# Nanobody substitutions against PTS fructose transporter subunit IIA

An arginine on a helix of PTS fructose transporter subunit IIA brings a long, positively charged side chain to a site that also holds two strand histidines and several leucines.

Target sequence: MEGICKRLSTDCILLDLHEQDKEQIIRKLVSALHEAHHLSDPEKLLVDIMAREELASTCLGSGCAVPHAHSETLSTSLLAAARITPPADLETPDGHPISLVFLLVGPSKNTVVHLKLLSKLARLLHDEVFRHQLLASDCAEAFHALICKQEA

Starting nanobody (VHH) sequence: EVQLVESGGGLVQPGGSLTLSCAASGFTFDYYPMAWYRQAPGKKRELVAGIDSLGYTKYMDSVKGRFTISRDNAKNSVYLQMNSLRAEDTAVYYCARLKYDIYMTESEVDSWGQGTLVTVSS

The predicted pose of the binder on its target:
């Protein structure tokens, strides 16, 4: 229950997302989470994510962003991913457009699981070869399998 | 349990530099956002700088460009490099482990160090 592999459902991996706007990308990811997990209040979750993004950008550089937030609407941590085609120009610190987005959301209480998952994501996404493999994946199942192999 | 031990404080002249260190133990250091706070006599404790597990940083306005927060996860340590020090930087500096995010409310510290005194005086 504490790894990226186990928290990321293939139903929540969007590999051919054409959106170029930050809010619309996040909205698509929240929609995928809602369909997979039957969220109690997906609109409030979106508001919470966008409020956190307004405080400071979550772009990691090297084409990756990890939007993340806490929400009272959640009882557990949830994870979704997107590959953006073509990469989106979201005014990143290093000038690289964003091609990979990982959305991590969790409850407002008992935050240790959320912090652990965020740290694990940052470590995985720091690896250039791994990022290239994710970008070259043929399907959500292959994308997910790469994550599980890299985390092991 | 959780221990945060600061070092590196001392007396320094205006314009001088100091490096503060905080050694952490008793928890998985890599997961937690960390911060430096300070408290001058008769004033409230205030956030100086924070750093999260992704490497993002936040600074209070008066220290931007002069102070740099950093972390070394292999050494379970967080640092504050203080340059161009001014008399108003005189305070006890505290290492803190944050509960949530470096950008959320300043009242969300869950663990404090004992503090190290920095005195900026000619």

All structures here are computed, and all effects on binding are predictions that no experiment has tested. Numbering runs sequentially along each chain and follows no antibody scheme. Each step makes substitutions in the parent sequence, meaning the best binder so far.

## Step 1: p.Asp101Glu

Binder Asp101, in CDR3, becomes the longer glutamate. Its original contacts are unknown because the starting nanobody cannot be placed reliably on the target. The substitution makes predicted binding weaker. The variant's placement is also uncertain, so contacts offer no explanation, and Asp101 stays.

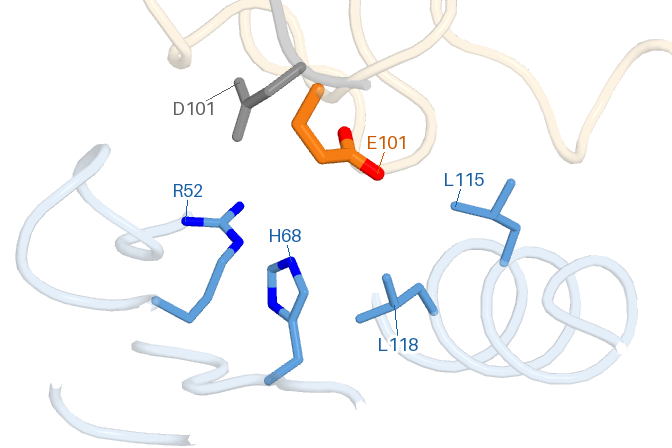
Binder p.Asp101Glu, with the old binder laid onto the new pose, showing the old side chain in gray, the new in orange and target Arg52, His68, Leu115 and Leu118 in blue. Only one of the repeated predictions is pictured each time, with dashes for its possible hydrogen bonds; the description keeps to bonds found in a majority of the models.

## Step 2: p.Lys99Val

Valine replaces CDR3 Lys99, whose contacts are likewise unknown. Bearing this substitution, the binder is predicted to bind more strongly. It now has a defined pose, with the Val99 backbone hydrogen-bonded to target Thr111. Because that bond does not use the side chain, the benefit may be indirect: a compact, uncharged, β-branched residue could steady the loop. Val99 enters the parent sequence.

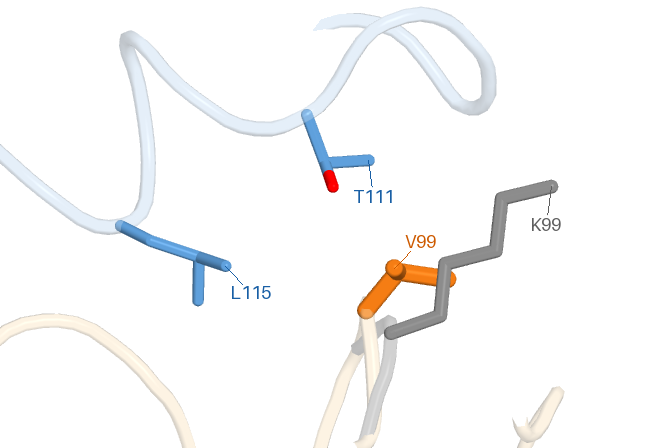
Binder p.Lys99Val with target Thr111 and Leu115.

## Step 3: p.Met104Tyr

CDR3 Met104, which only grazes target Arg52 and Leu55, becomes tyrosine. The modeled complex with this variant is tighter than that with the parent sequence. Tyr104 rests against target Arg52, Leu55 and His70 and hydrogen-bonds to the His70 backbone. The ring probably supplies a broad packing surface, and the hydroxyl a polar anchor that methionine lacks. Tyr104 is kept.

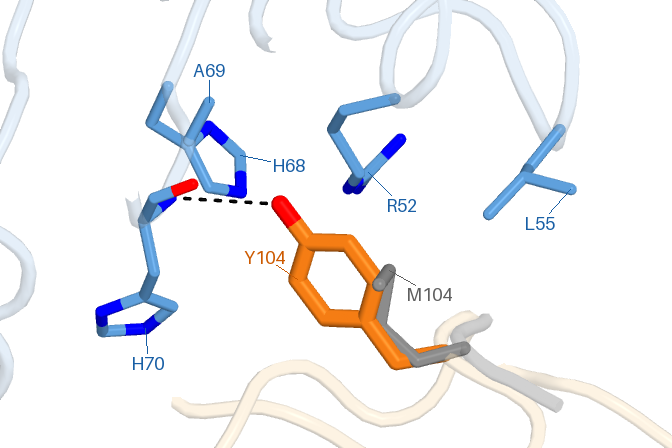
Binder p.Met104Tyr with target Arg52, Leu55, His68, Ala69 and His70.

## Step 4: p.Tyr56Ile and p.Val99Ile

Isoleucine replaces both CDR2 Tyr56 and CDR3 Val99. Tyr56 lies against target Thr58, Cys59 and Leu60 and hydrogen-bonds to the backbone of the latter two, while Val99 bonds to Thr111. Following these substitutions, the binder is expected to bind far more strongly.

Ile56 contacts target Thr58 and Leu60 without the hydrogen bonds, and Ile99 keeps the backbone bond. Binder Leu54 gains target Val66, while binder Tyr100 loses its packing and hydrogen bond with target Ser108. A smaller hydrophobic residue at 56 may seat CDR2 better, but neither substitution can be credited alone. Both are carried forward.

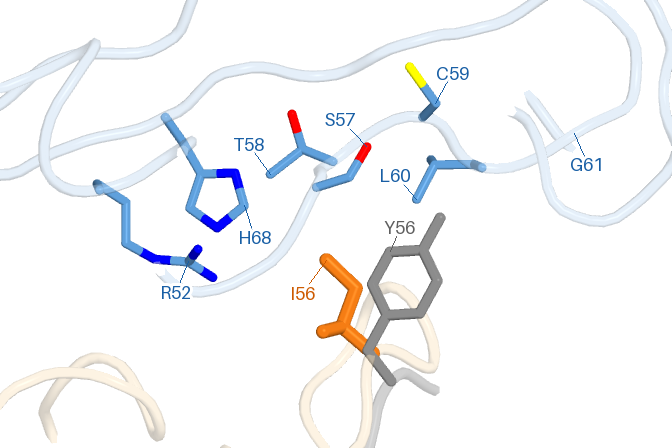
Binder p.Tyr56Ile with target Arg52, Thr58, Cys59, Leu60 and His68 among the residues drawn.

## Step 5: p.Tyr103Phe

CDR3 Tyr103, which sits against target Arg52, Leu55 and Ala56, loses its hydroxyl. This makes predicted binding much weaker. The binder takes a different pose, with Phe103 on target Thr58, Leu60 and His68. The hydroxyl may favor the earlier arrangement, although no modeled hydrogen bond accounts for that. Tyr103 stays.

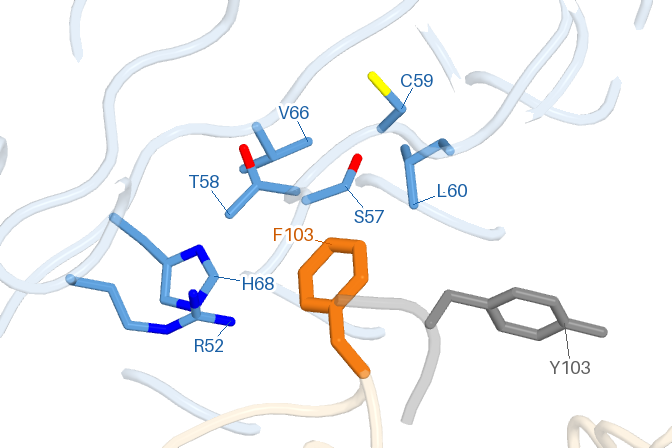
Binder p.Tyr103Phe, with the old binder laid onto the new pose, among target residues including Arg52, Thr58, Leu60 and His68.

## Step 6: p.Asp101Glu

Glutamate again replaces Asp101, which in the current parent sequence packs against target Arg52 and forms a salt bridge with it. With this substitution, the binder is predicted to bind far less strongly. Glu101 instead contacts target His68, Leu115 and Leu118 and hydrogen-bonds to His70 and His114. Binder Ile102 picks up Arg52, but Tyr103 and Tyr104 lose it, and Tyr103 also leaves target Ala56. One extra methylene apparently rearranges CDR3 despite the conserved charge. Asp101 is retained.

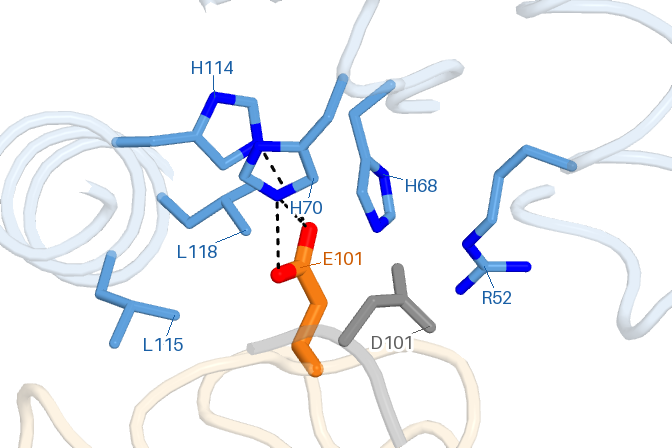
Binder p.Asp101Glu with target Arg52, His68, His70, His114, Leu115 and Leu118.

## Step 7: p.Asp101His

Histidine replaces the same salt-bridging aspartate. The computed complex is much looser than that of the parent sequence, and no reliable pose emerges. A bulkier, mostly neutral ring presumably cannot pair with target Arg52 as a carboxylate does. The substitution is dropped.

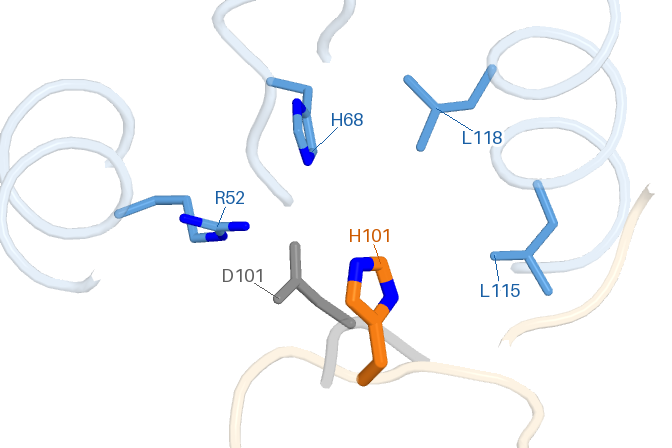
Binder p.Asp101His, laid onto the earlier design's pose, with target Arg52, His68, Leu115 and Leu118.

## Step 8: p.Tyr31Asp and p.Leu54Phe

CDR1 Tyr31, which leans on target Lys116, becomes aspartate. CDR2 Leu54, nestled among target Leu60, Val66, Leu118 and Ala122, becomes phenylalanine. After these substitutions, the binder is expected to bind far more weakly.

The pose shifts. Asp31 touches target Val112 and forms a salt bridge with Lys116, but Phe54 leaves the hydrophobic patch for Ser119. Binder Asp30 and Ser53 lose Ser119, and binder Ile56 trades target Thr58 for Arg123. The new contacts seem unable to offset the displacement, which either substitution could cause. Neither is kept.

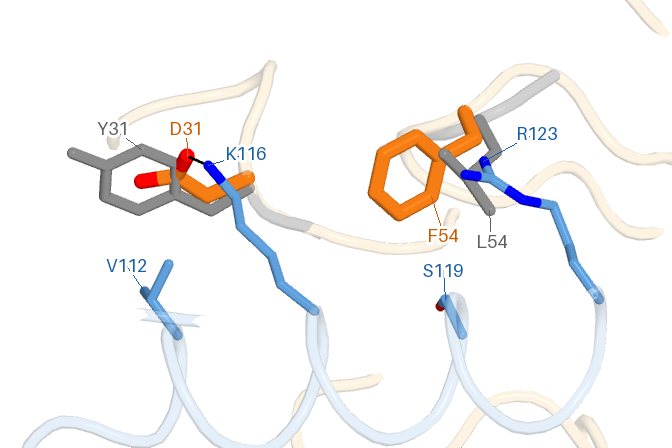
Binder p.Tyr31Asp and p.Leu54Phe, with the old binder laid onto the new pose, beside target Val112, Lys116, Ser119 and Arg123.

## Step 9: p.Tyr32Gly

CDR1 Tyr32, in only light contact with target Val112 and Leu115, becomes glycine. The substitution makes modeled binding much weaker. Gly32 has no persistent target contact, and binder Asp101 gains a hydrogen bond to target His68. These changes hardly explain the loss; the ring may support the binder's own loops, or glycine may loosen CDR1. Tyr32 stays.

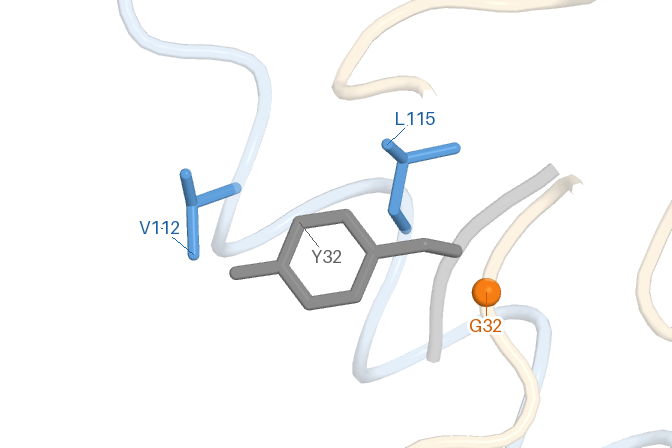
Binder p.Tyr32Gly with target Val112 and Leu115.

## Step 10: p.Ile56Thr

Threonine replaces CDR2 Ile56, which covers target Thr58 and Leu60. Bearing it, the binder is predicted to bind far less strongly. The pose moves, Thr56 finds no lasting partner, and binder Leu54 loses target Val66. Threonine keeps the β-branch but probably offers too little nonpolar surface for this target loop. Ile56 is retained.

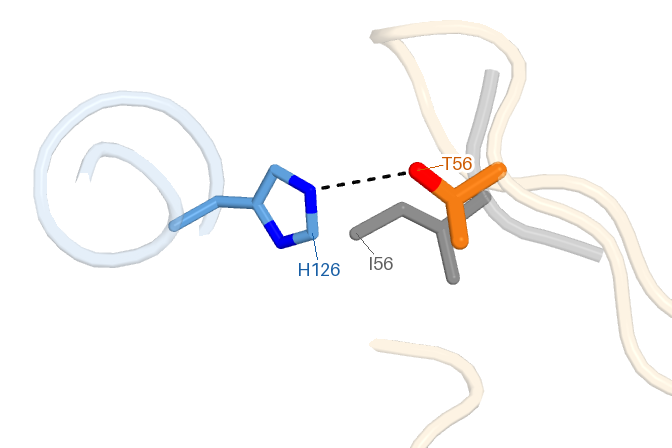
Binder p.Ile56Thr, with the old binder laid onto the new pose, beside target His126.

## Step 11: p.Tyr31Met and p.Tyr104Trp

Binder Tyr31, on target Lys116, becomes methionine. Binder Tyr104, now against target Arg52 and His70 and bonded to the His70 backbone, becomes tryptophan. The variant's complex is predicted to be much less tight than that of the parent sequence, and its geometry is uncertain. Tryptophan is larger and lacks the hydroxyl, which may matter, but its effect cannot be separated from that of Met31. Both are dropped.

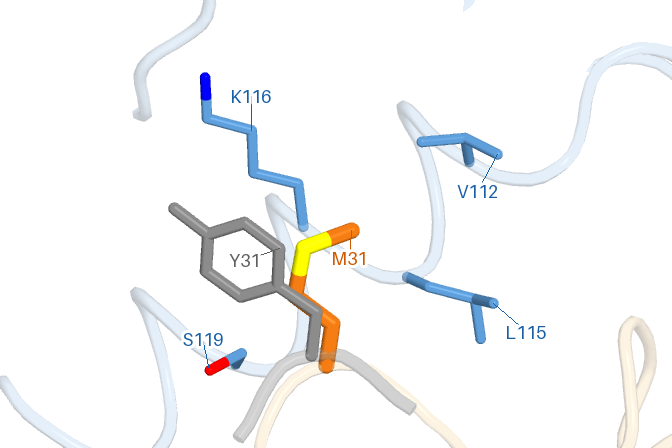
Binder p.Tyr31Met with target Val112, Leu115, Lys116 and Ser119.

## Step 12: p.Tyr31Glu and p.Leu54Met

Glutamate replaces binder Tyr31 beside target Lys116, and methionine replaces binder Leu54 in the hydrophobic patch. Following this pair, the binder is expected to bind far more weakly. No dependable pose is available to explain why, although a potential charge partner for Lys116 again fails to improve the design when Leu54 also changes. The parent sequence stands.

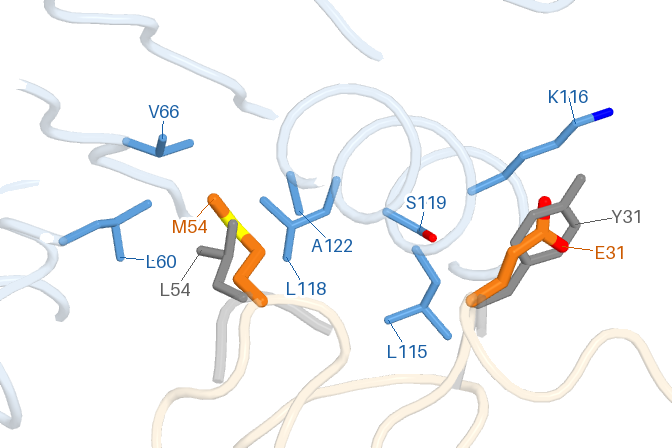
Binder p.Tyr31Glu and p.Leu54Met, laid onto the earlier design's pose, among target residues including Leu60, Val66, Lys116, Leu118 and Ala122.

## Step 13: p.Asp101Gly

Glycine removes the binder side chain that pairs with target Arg52. This makes predicted binding much weaker, and the binder can no longer be placed with confidence. Loss of the salt bridge and a more flexible CDR3 are both plausible causes. Asp101 stays.

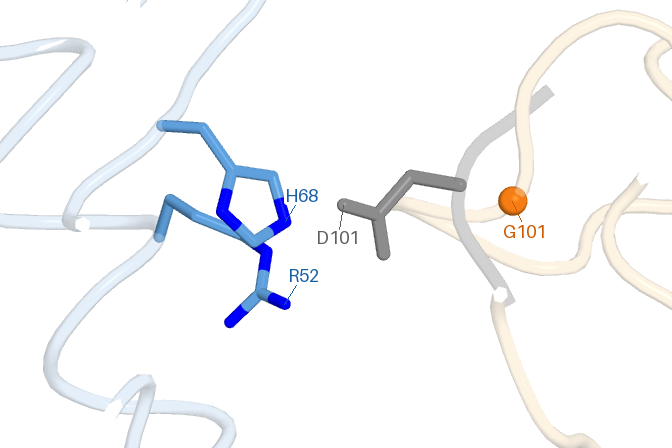
Binder p.Asp101Gly with target Arg52 and His68.

## Step 14: p.Leu54Phe and p.Tyr100Thr

Binder Leu54, in the hydrophobic patch, becomes phenylalanine, and CDR3 Tyr100, against target His70 and Thr111, becomes threonine. Carrying both, the binder is predicted to bind far less strongly.

Phe54 keeps the patch this time and adds target Leu121, while Thr100 holds only Thr111. Binder Asp101 gains a hydrogen bond to target His68, but it and Tyr103 stop packing against Arg52, and binder Asp30 loses its bond to target Ser119. Extra bulk at 54 or the missing ring at 100 may disturb the wider interface. Neither substitution is kept.

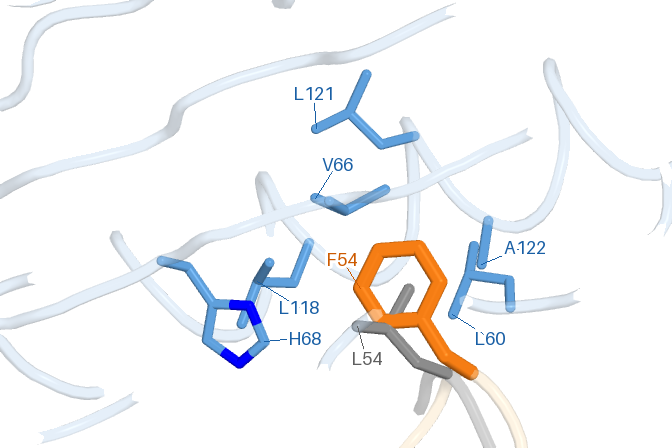
Binder p.Leu54Phe with target Leu60, Val66, His68, Leu118, Leu121 and Ala122.

## Step 15: p.Ile99His and p.Tyr100Ile

Histidine replaces binder Ile99, backbone-bonded to target Thr111, and isoleucine replaces binder Tyr100, on target His70 and Thr111. The modeled complex is far looser than that of the parent sequence. Both positions keep their partners, yet binder Asp101 and Tyr103 lose packing against target Arg52, and Tyr103 also loses Ala56. One or both positions may therefore shape the rest of CDR3. The parent sequence is unchanged.

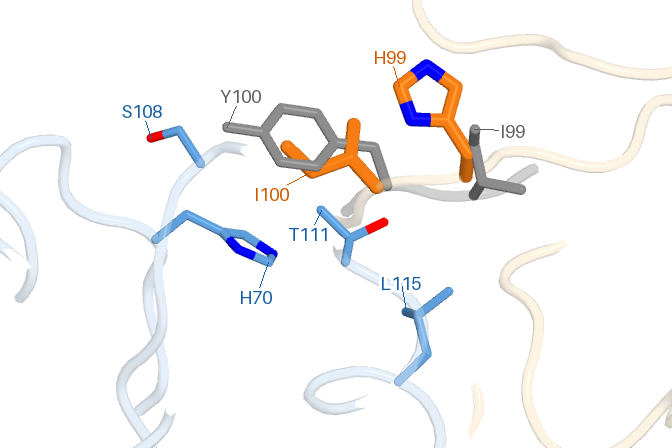
Binder p.Ile99His and p.Tyr100Ile with target His70, Ser108, Thr111 and Leu115.

## Step 16: p.Ser53Phe and p.Tyr103Phe

Phenylalanine replaces both CDR2 Ser53, which touches target Ser119, and CDR3 Tyr103, on target Arg52, Leu55 and Ala56. Following these substitutions, the binder is expected to bind much more weakly, and its pose is unresolved. Phe103 is already unfavorable alone, so any further cost of a large ring at 53 is unknown. Both are dropped.

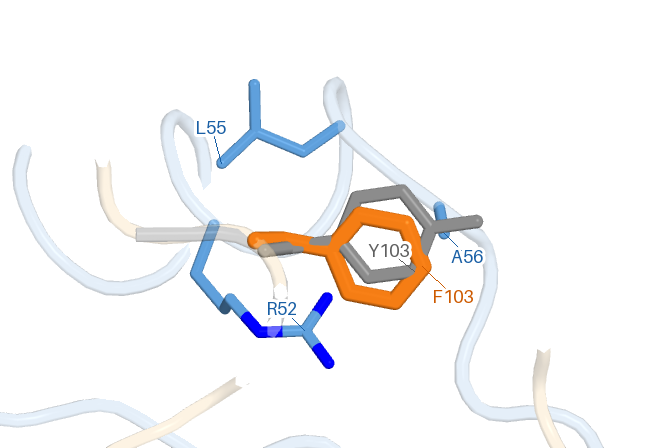
Binder p.Tyr103Phe with target Arg52, Leu55 and Ala56.

## Final design: p.Tyr56Ile, p.Lys99Ile and p.Met104Tyr

The step 4 variant ranks highest in the series and is predicted to bind far more strongly than the start, with a confidently modeled interface.

Final sequence: EVQLVESGGGLVQPGGSLTLSCAASGFTFDYYPMAWYRQAPGKKRELVAGIDSLGITKYMDSVKGRFTISRDNAKNSVYLQMNSLRAEDTAVYYCARLIYDIYYTESEVDSWGQGTLVTVSS

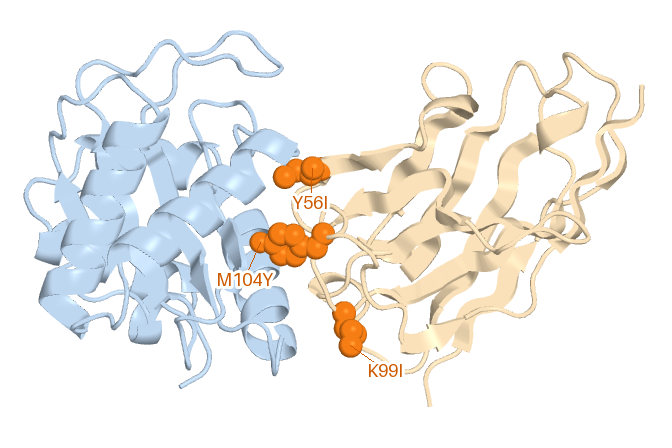
The whole final complex, with the target pale blue, the binder pale orange and side chains that differ from the start as orange spheres.

In CDR3, the predictions favor a short acid at 101 paired with target Arg52, and tyrosines at 103 and 104 packed around that arginine, with Tyr104 also bonded to the target His70 backbone. They favor a β-branched hydrophobic residue at 99, whose backbone meets target Thr111, next to binder Tyr100.

In CDR2, they favor medium-sized aliphatic side chains: Leu54 among target Leu60, Val66, Leu118 and Ala122, and Ile56 on target Thr58 and Leu60. Binder Asp30, Tyr31, Pro33 and Ser53 complete the interface along the helical target residues Leu115, Lys116 and Ser119. Preferences at binder positions 31, 53, 54 and 100 are less certain because they rest on paired substitutions.

The predictions argue against lengthening or neutralizing binder Asp101, removing the Tyr103 hydroxyl, placing a small polar residue at 56, or reducing Tyr32 to glycine. They favor keeping the Arg52 cluster and the hydrophobic patch engaged together over new contacts that come at the expense of either.